# Minibinder design review: a plasmid stabilization protein

The target is a plasmid stabilization protein from Pseudomonadota.

Target sequence: MFELRWTNEAERDLESILAYYLDQGGSRVAEAVCARIMAHVGSLALFPERCRPGRVPGTKEYVIHRLPYIAVVEIGEESVSILNLIHSARRYPPG

Starting binder sequence: STIPQQKAYLKNWNAFAALADEAAKKDSPELDDLVDRADDANLEFPANLQKHLEGQLTFEQYEAKHNDYEAEITSLLSQMKEKLAQ

The two are predicted to dock like this:
Amino acid sequence: MFELRWTNEAERDLESILAYYLDQGGSRVAEAVCARIMAHVGSLALFPERCRPGRVPGTKEYVIHRLPYIAVVEIGEESVSILNLIHSARRYPPG
Amino acid sequence: STIPQQKAYLKNWNAFAALADEAAKKDSPELDDLVDRADDANLEFPANLQKHLEGQLTFEQYEAKHNDYEAEITSLLSQMKEKLAQ
């Protein structure tokens, strides 16, 4: 089983997503969104091979179904690092 | 050993991913519903495996949950294939 790691940037991405849903739909909606993101991302500790090649060389991408987000990850020998959570409609990398 | 169930899960997930990619090219609420249900089912297996590894499920309990998952995902994947063929 891989060690799951969150970069500071990925943590800020998650915080921004949850703040948006809290504002738009209240705490119940934000909690459901958080649970779905964490279930999908957490499963990468067991099955990182489900990720697709990422837009940035050296990265992989994992689509979070039912939400418009993609987890950008780096898969090491014993770890999966979550680098960003990006909106599927937004450019990545920026610029 | 959990290895046979893990292999079956990955086979089902790969099939799901390919069908979900094809479903995304269609404008079909019926396909969207099937994809959502299959995605939910595919989340159950890693969760149940983790519970077993942590001692919260016996192997027998985990195996029963895998069998339920396998029946559900097989049915959902078959329905997705059938709908895409229309």

All structures and binding outcomes described here are model predictions, and none is an experimental measurement.

## Helices 1 and 2 along the target surface

The first candidate applies D39Y+P46A to the starting binder, the initial incumbent, and predicted affinity falls sharply. On binder helix 2, D39 forms a salt bridge with target R36, hydrogen-bonds to H40 and rests against H65, while the binder's P46 lies on target S43 and F47. Lost charge or a smaller nonpolar surface could be responsible, but the candidate cannot be placed reliably on the target.

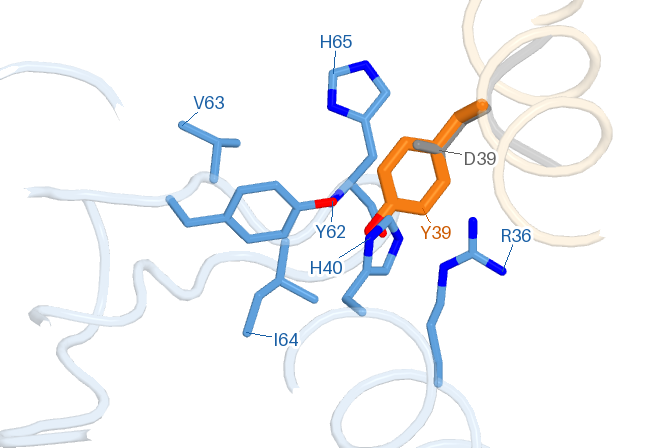
D39Y is overlaid on the incumbent's pose near target R36, H40 and H65, with the old side chain gray, the new one orange and target residues blue. In every panel, a dashed line is a polar contact in that particular model; the text goes by what most predictions agree on, which may be fewer bonds.

With D21Y+V35H, the modelled interaction gets much weaker. Binder D21, on helix 1, pairs with target R52, whereas V35 on helix 2 only grazes target H65. A neutral tyrosine cannot keep that salt bridge, which is a plausible cost, although the new binding geometry is uncertain.

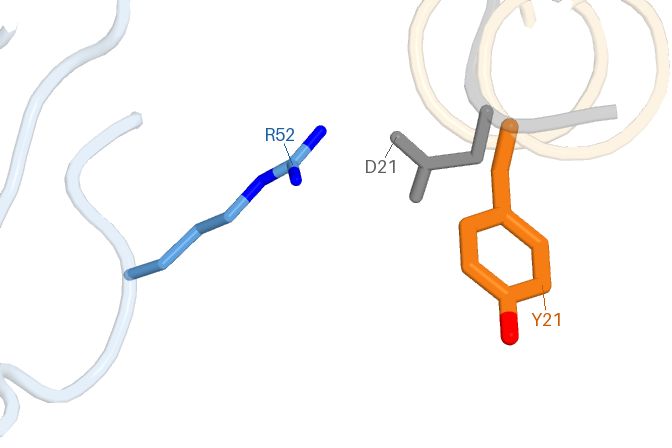
D21Y is shown on the incumbent's pose beside target R52.

Y9L+A20I changes helix 1, and the modelled interface deteriorates badly. Binder Y9 lies against target F47 and R50 and hydrogen-bonds to the latter; the binder's A20 hardly reaches target H65. Leucine lacks both the ring and the hydroxyl, and isoleucine adds bulk. Without a dependable pose, either edit remains suspect.

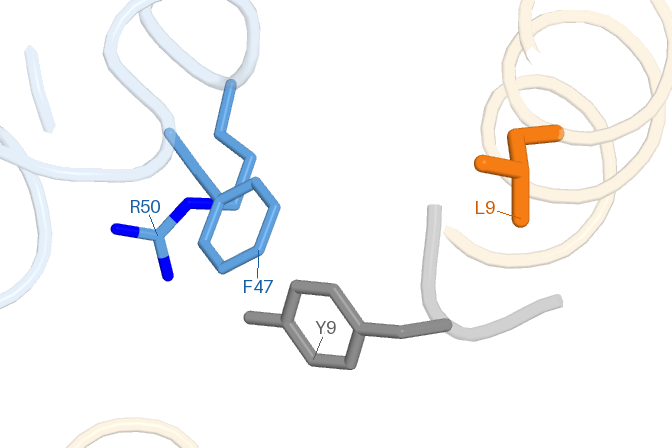
Y9L is overlaid on the incumbent's pose with target F47 and R50.

Next comes A17S+Q50K, for which predicted affinity falls steeply. Binder A17 on helix 1 is only marginally in contact with target R52, as is Q50 on helix 2 with target M1 and L46. No trustworthy complex emerges, and these faint contacts do not explain so large a loss.

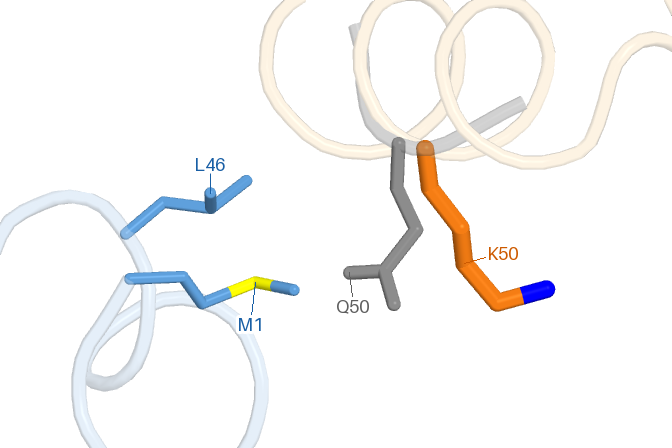
Q50K appears on the incumbent's pose near target M1 and L46.

L10W+L49I makes the modelled interaction far weaker. The binder leucines approach target F47 from helices 1 and 2, and L10 also meets target E49. Both replacements remain hydrophobic, so side-chain size and branching may matter here, though the candidate's placement is too uncertain to confirm it.

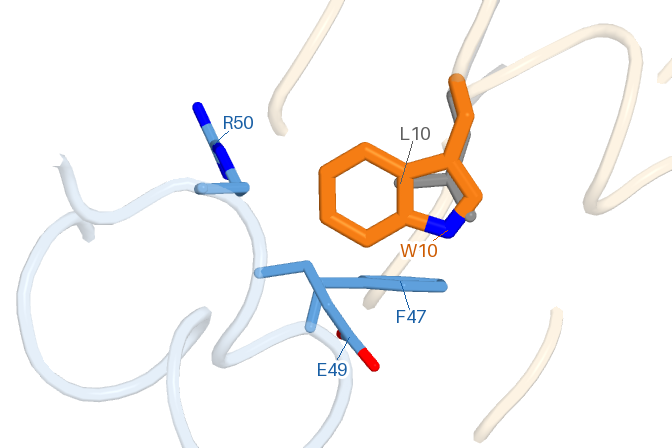
L10W is shown with target F47, E49 and R50.

Under D39T+L49K, the modelled interface deteriorates severely, leaving no reliable arrangement. Threonine cannot reproduce binder D39's salt bridge to target R36, and lysine puts a charge where binder L49 covers target F47. Either mismatch could account for the result.

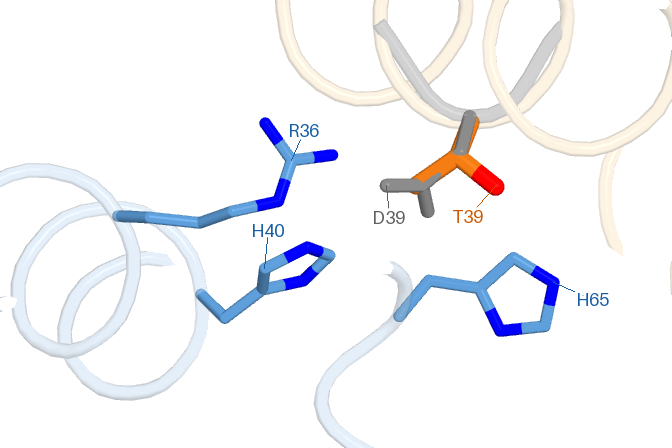
D39T is laid onto the incumbent's pose beside target R36, H40 and H65.

The helix 2 pair D40I+L43F brings a large fall in predicted affinity. Binder D40 forms salt bridges with target R36 and R66, and binder L43 fits against target A39 and H40. Isoleucine removes the charge and phenylalanine may crowd its neighbours, but there is no credible pose in which to check.

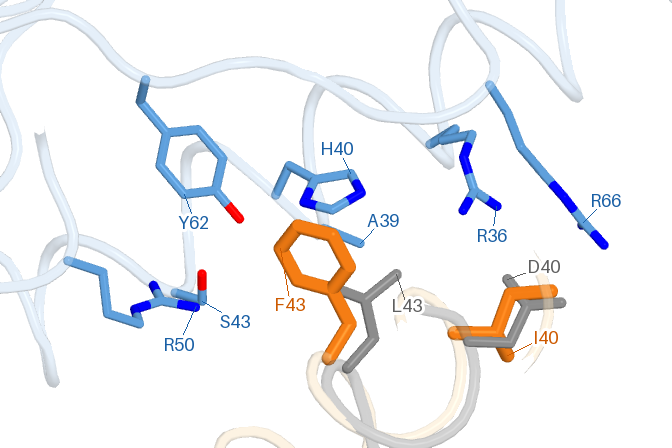
D40I and L43F are overlaid on the incumbent's pose among target R36, A39, H40 and R66.

## Around target F47 and R50

For W13K+V35Y, the modelled interaction gets much weaker. The ring of binder W13, on helix 1, lies against target R50, and lysine would replace that aromatic face with a like charge. Repulsion is a reasonable guess, but the new contacts are unresolved and the edit at binder V35, near target H65, may contribute.

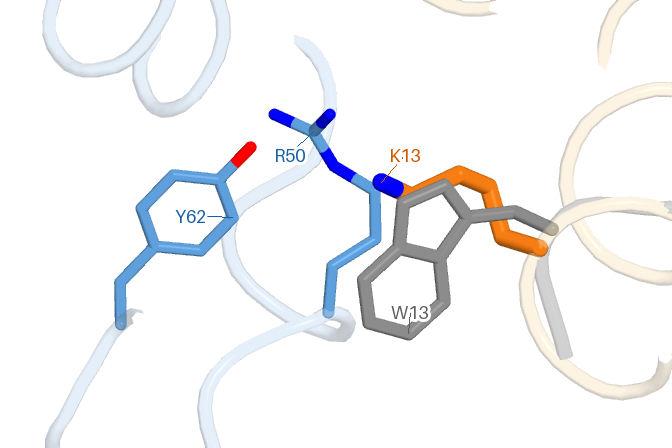
W13K is placed on the incumbent's pose near target R50 and Y62.

With Q6R+W13Y, predicted affinity rises sharply, and this candidate becomes the incumbent. Both helix 1 positions keep their partners: binder R6 meets target F47 as glutamine does, and binder Y13 takes over against target R50. Arginine can interact favorably with an aromatic face, a pairing now available at both sites. That may underlie the gain, though this comparison cannot divide the credit.

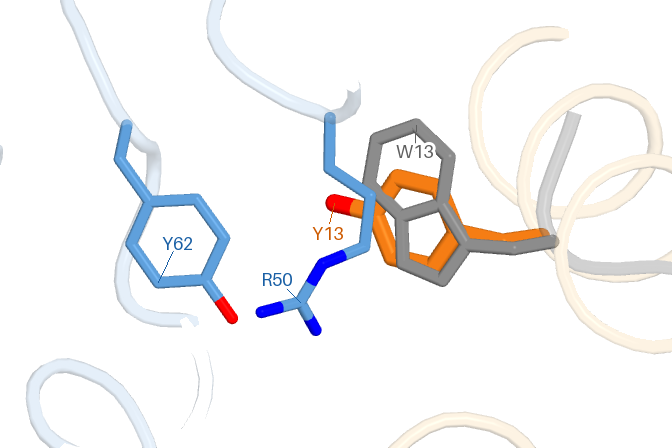
W13Y is shown beside target R50 and Y62.

At the same positions, R6I+Y13N makes predicted affinity fall a long way. The candidate has no dependable placement, and its side chains can offer neither an arginine to target F47 nor a ring to target R50. The loss fits the idea that at least one of those pairings matters.

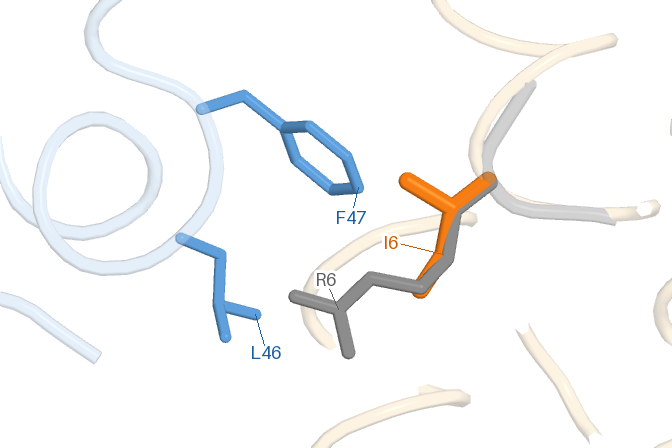
R6I is overlaid on the incumbent's pose near target L46 and F47.

P46V+H66F improves the modelled interface, and both edits join R6 and Y13 in the incumbent. Binder V46 contacts target S43 and F47, just as proline does. Valine may fit them better, or its backbone amide may suit helix 2. Binder position 66, on helix 3, has no persistent target contact before or after, but an indirect contribution cannot be excluded.

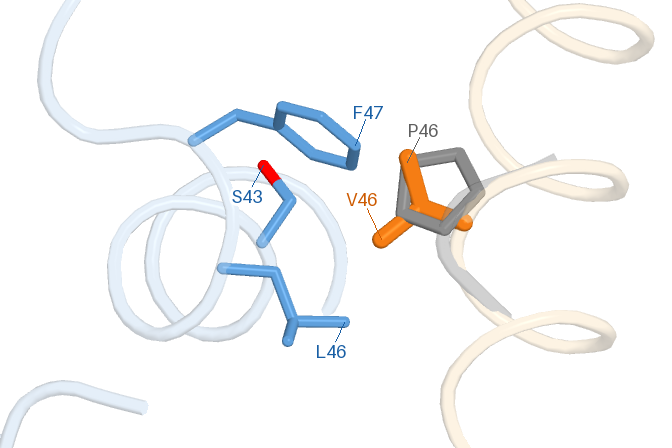
P46V is shown with target S43, L46 and F47.

## The F47 patch and the R36, H65 and R66 region

The modelled interaction gets weaker with L10Y+D40Y. Binder Y10 retains leucine's contacts with target F47 and E49, reaches R50 and adds a hydrogen bond to E49. At binder position 40, however, the salt bridge to target R36 disappears and tyrosine finds no lasting partner. Although binder D36 picks up a bridge to R36, the additions apparently fail to offset the lost acid or the extra bulk.

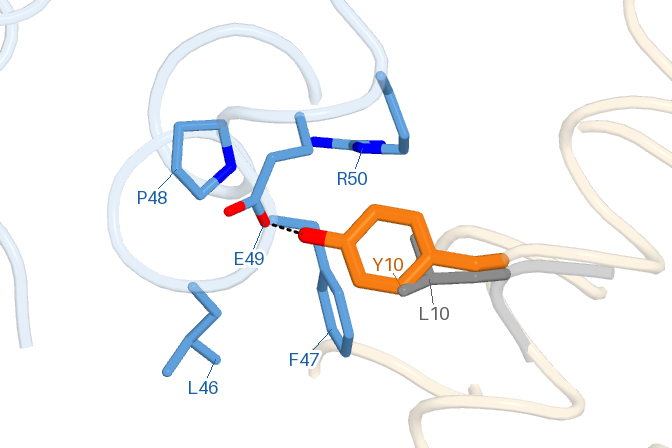
L10Y appears among target F47, E49 and R50.

R6Q+V46P restores two starting residues, and predicted affinity falls steeply. Binder Q6 still touches target F47, and binder P46 still touches target S43 and F47, so the contact partners alone offer no explanation. Because Y13 and F66 remain in the binder, the result suggests that R6, V46 or both supply much of the earlier gains.

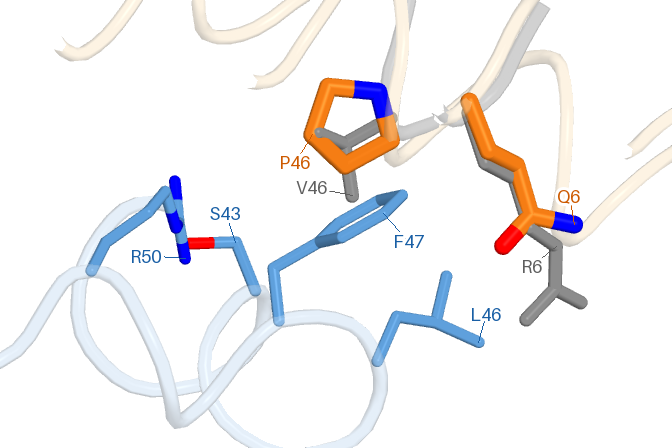
R6Q and V46P are shown around target S43, L46, F47 and R50.

With V35Y+V46M, the modelled interface deteriorates. Binder V35 rests against target R66 in the incumbent; tyrosine keeps that contact, lies against target H65 and hydrogen-bonds to H65 and the R66 backbone. Binder M46 retains target S43 and F47, and binder D39 gains contact with R66. The richer contacts do not explain the decline, though ordering a long, flexible methionine could carry a cost.

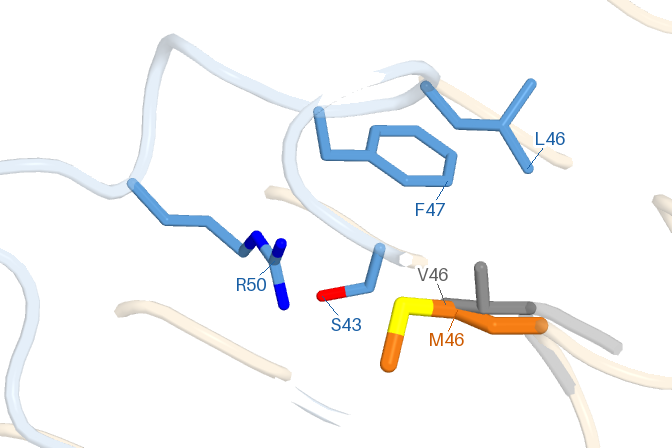
V46M is shown near target S43, L46 and F47.

## The edge at target L46

R6Q+Q50K leaves the modelled interaction much weaker. The binder shifts on the target, and its position 6 leaves target F47 to brush L18. Binder L49 loses target L46, and K50 lacks even glutamine's faint contact there. Every candidate that removes R6 fares far worse, which supports a role for the arginine, although each also carries another edit.

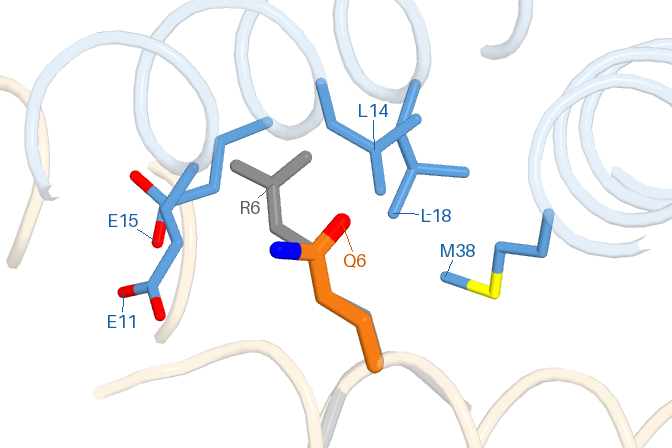
R6Q is shown near target L14, E15 and L18, with the incumbent laid onto the candidate's pose.

Predicted affinity falls for V46A+Q50K. Binder A46 keeps target F47 but no longer reaches S43, and neighbouring binder F45 loses F47. Binder position 50 skims target L46 either way, while binder R6 gains a hydrogen bond to the L46 backbone. Alanine may be too small to maintain the local packing, though the lysine could share the blame.

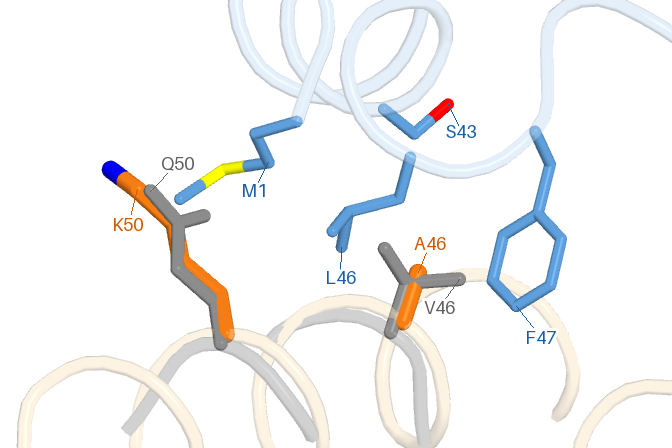
V46A and Q50K appear with target M1, S43, L46 and F47.

## Helix 1 against target R50 and R52

Y9F+E60D leaves predicted affinity essentially unchanged, and the incumbent stays. Binder F9 preserves the ring contacts with target F47 and R50 but gives up the hydrogen bond to R50. Position 60 on binder helix 3 has no stable target contact with either acid. Set beside the candidate containing Y9L, this suggests that the ring matters more than its hydroxyl.

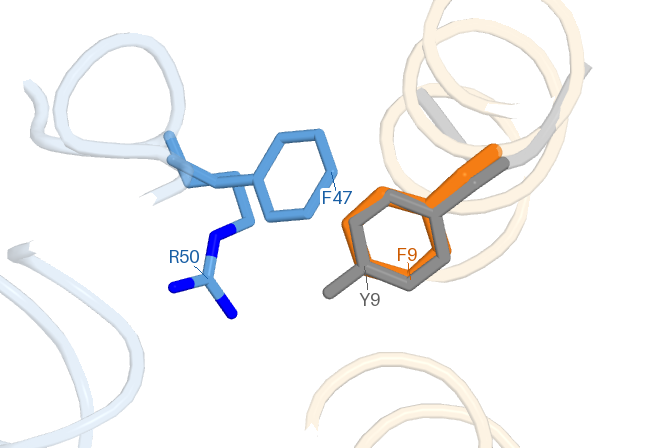
Y9F is shown with target F47 and R50.

With Y13E+D21E, the modelled interaction gets weaker. Binder E13 stays against target R50 and adds a salt bridge to it, but binder Y9 loses its hydrogen bond there. Binder E21, despite keeping its charge, loses aspartate's bridge to target R52. A new charge pair apparently does not make up for the missing ring, the altered reach at position 21, or both.

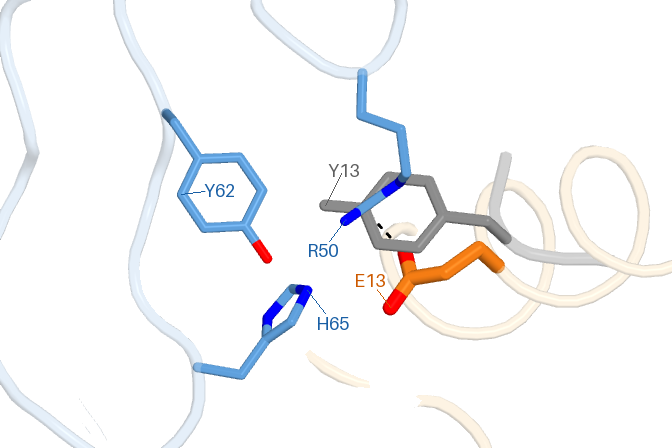
Y13E appears beside target R50, Y62 and H65.

## The interface as a whole

The best design carries Q6R+W13Y+P46V+H66F. Its predicted affinity is far above that of the starting binder, and its interface is modelled with confidence.

Final binder sequence: STIPQRKAYLKNYNAFAALADEAAKKDSPELDDLVDRADDANLEFVANLQKHLEGQLTFEQYEAKFNDYEAEITSLLSQMKEKLAQ

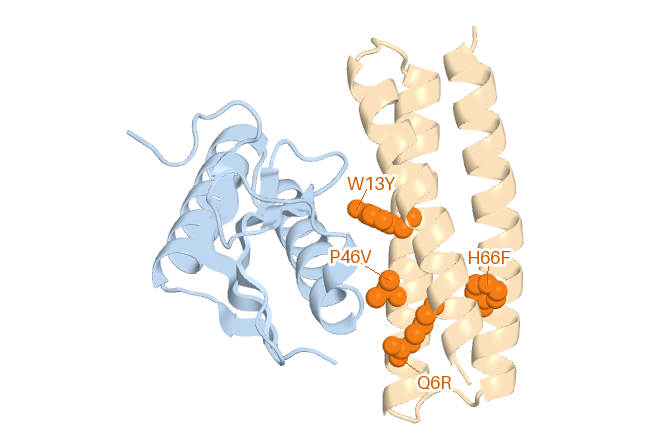
The whole final complex shows the target in pale blue and the binder in pale orange, with the side chains changed by Q6R+W13Y+P46V+H66F as orange spheres.

The predictions favor a binder that surrounds target F47 from helices 1 and 2, using R6, Y9, L10, F45, V46 and L49. Arginine is the best-supported choice at binder position 6, and a compact nonpolar valine at 46. Aromatic rings suit binder positions 9 and 13 against target R50, with the hydroxyl at 9 apparently optional. Binder L43 extends the packing to target A39 and H40, binder F16 to target H65, and binder V35 to target R66.

Around this patch, the target's arginines call for acids. Binder D21 pairs with target R52, binder D36 with target R66, and binder D39 and D40 with target R36. D39 also hydrogen-bonds to target H40, and binder D32 makes a backbone hydrogen bond with target R66.

Since all edits come in pairs, preferences at single positions remain inferences. Within that limit, the predictions argue against replacing the binder's aspartates at 21, 39 and 40, removing R6 or the rings at 9 and 13, placing lysine at 13, 49 or 50, and putting large aromatics at 10, 35 or 43. They favor a close fit around target F47 with the surrounding salt bridges intact, even over alternatives that add hydrogen bonds.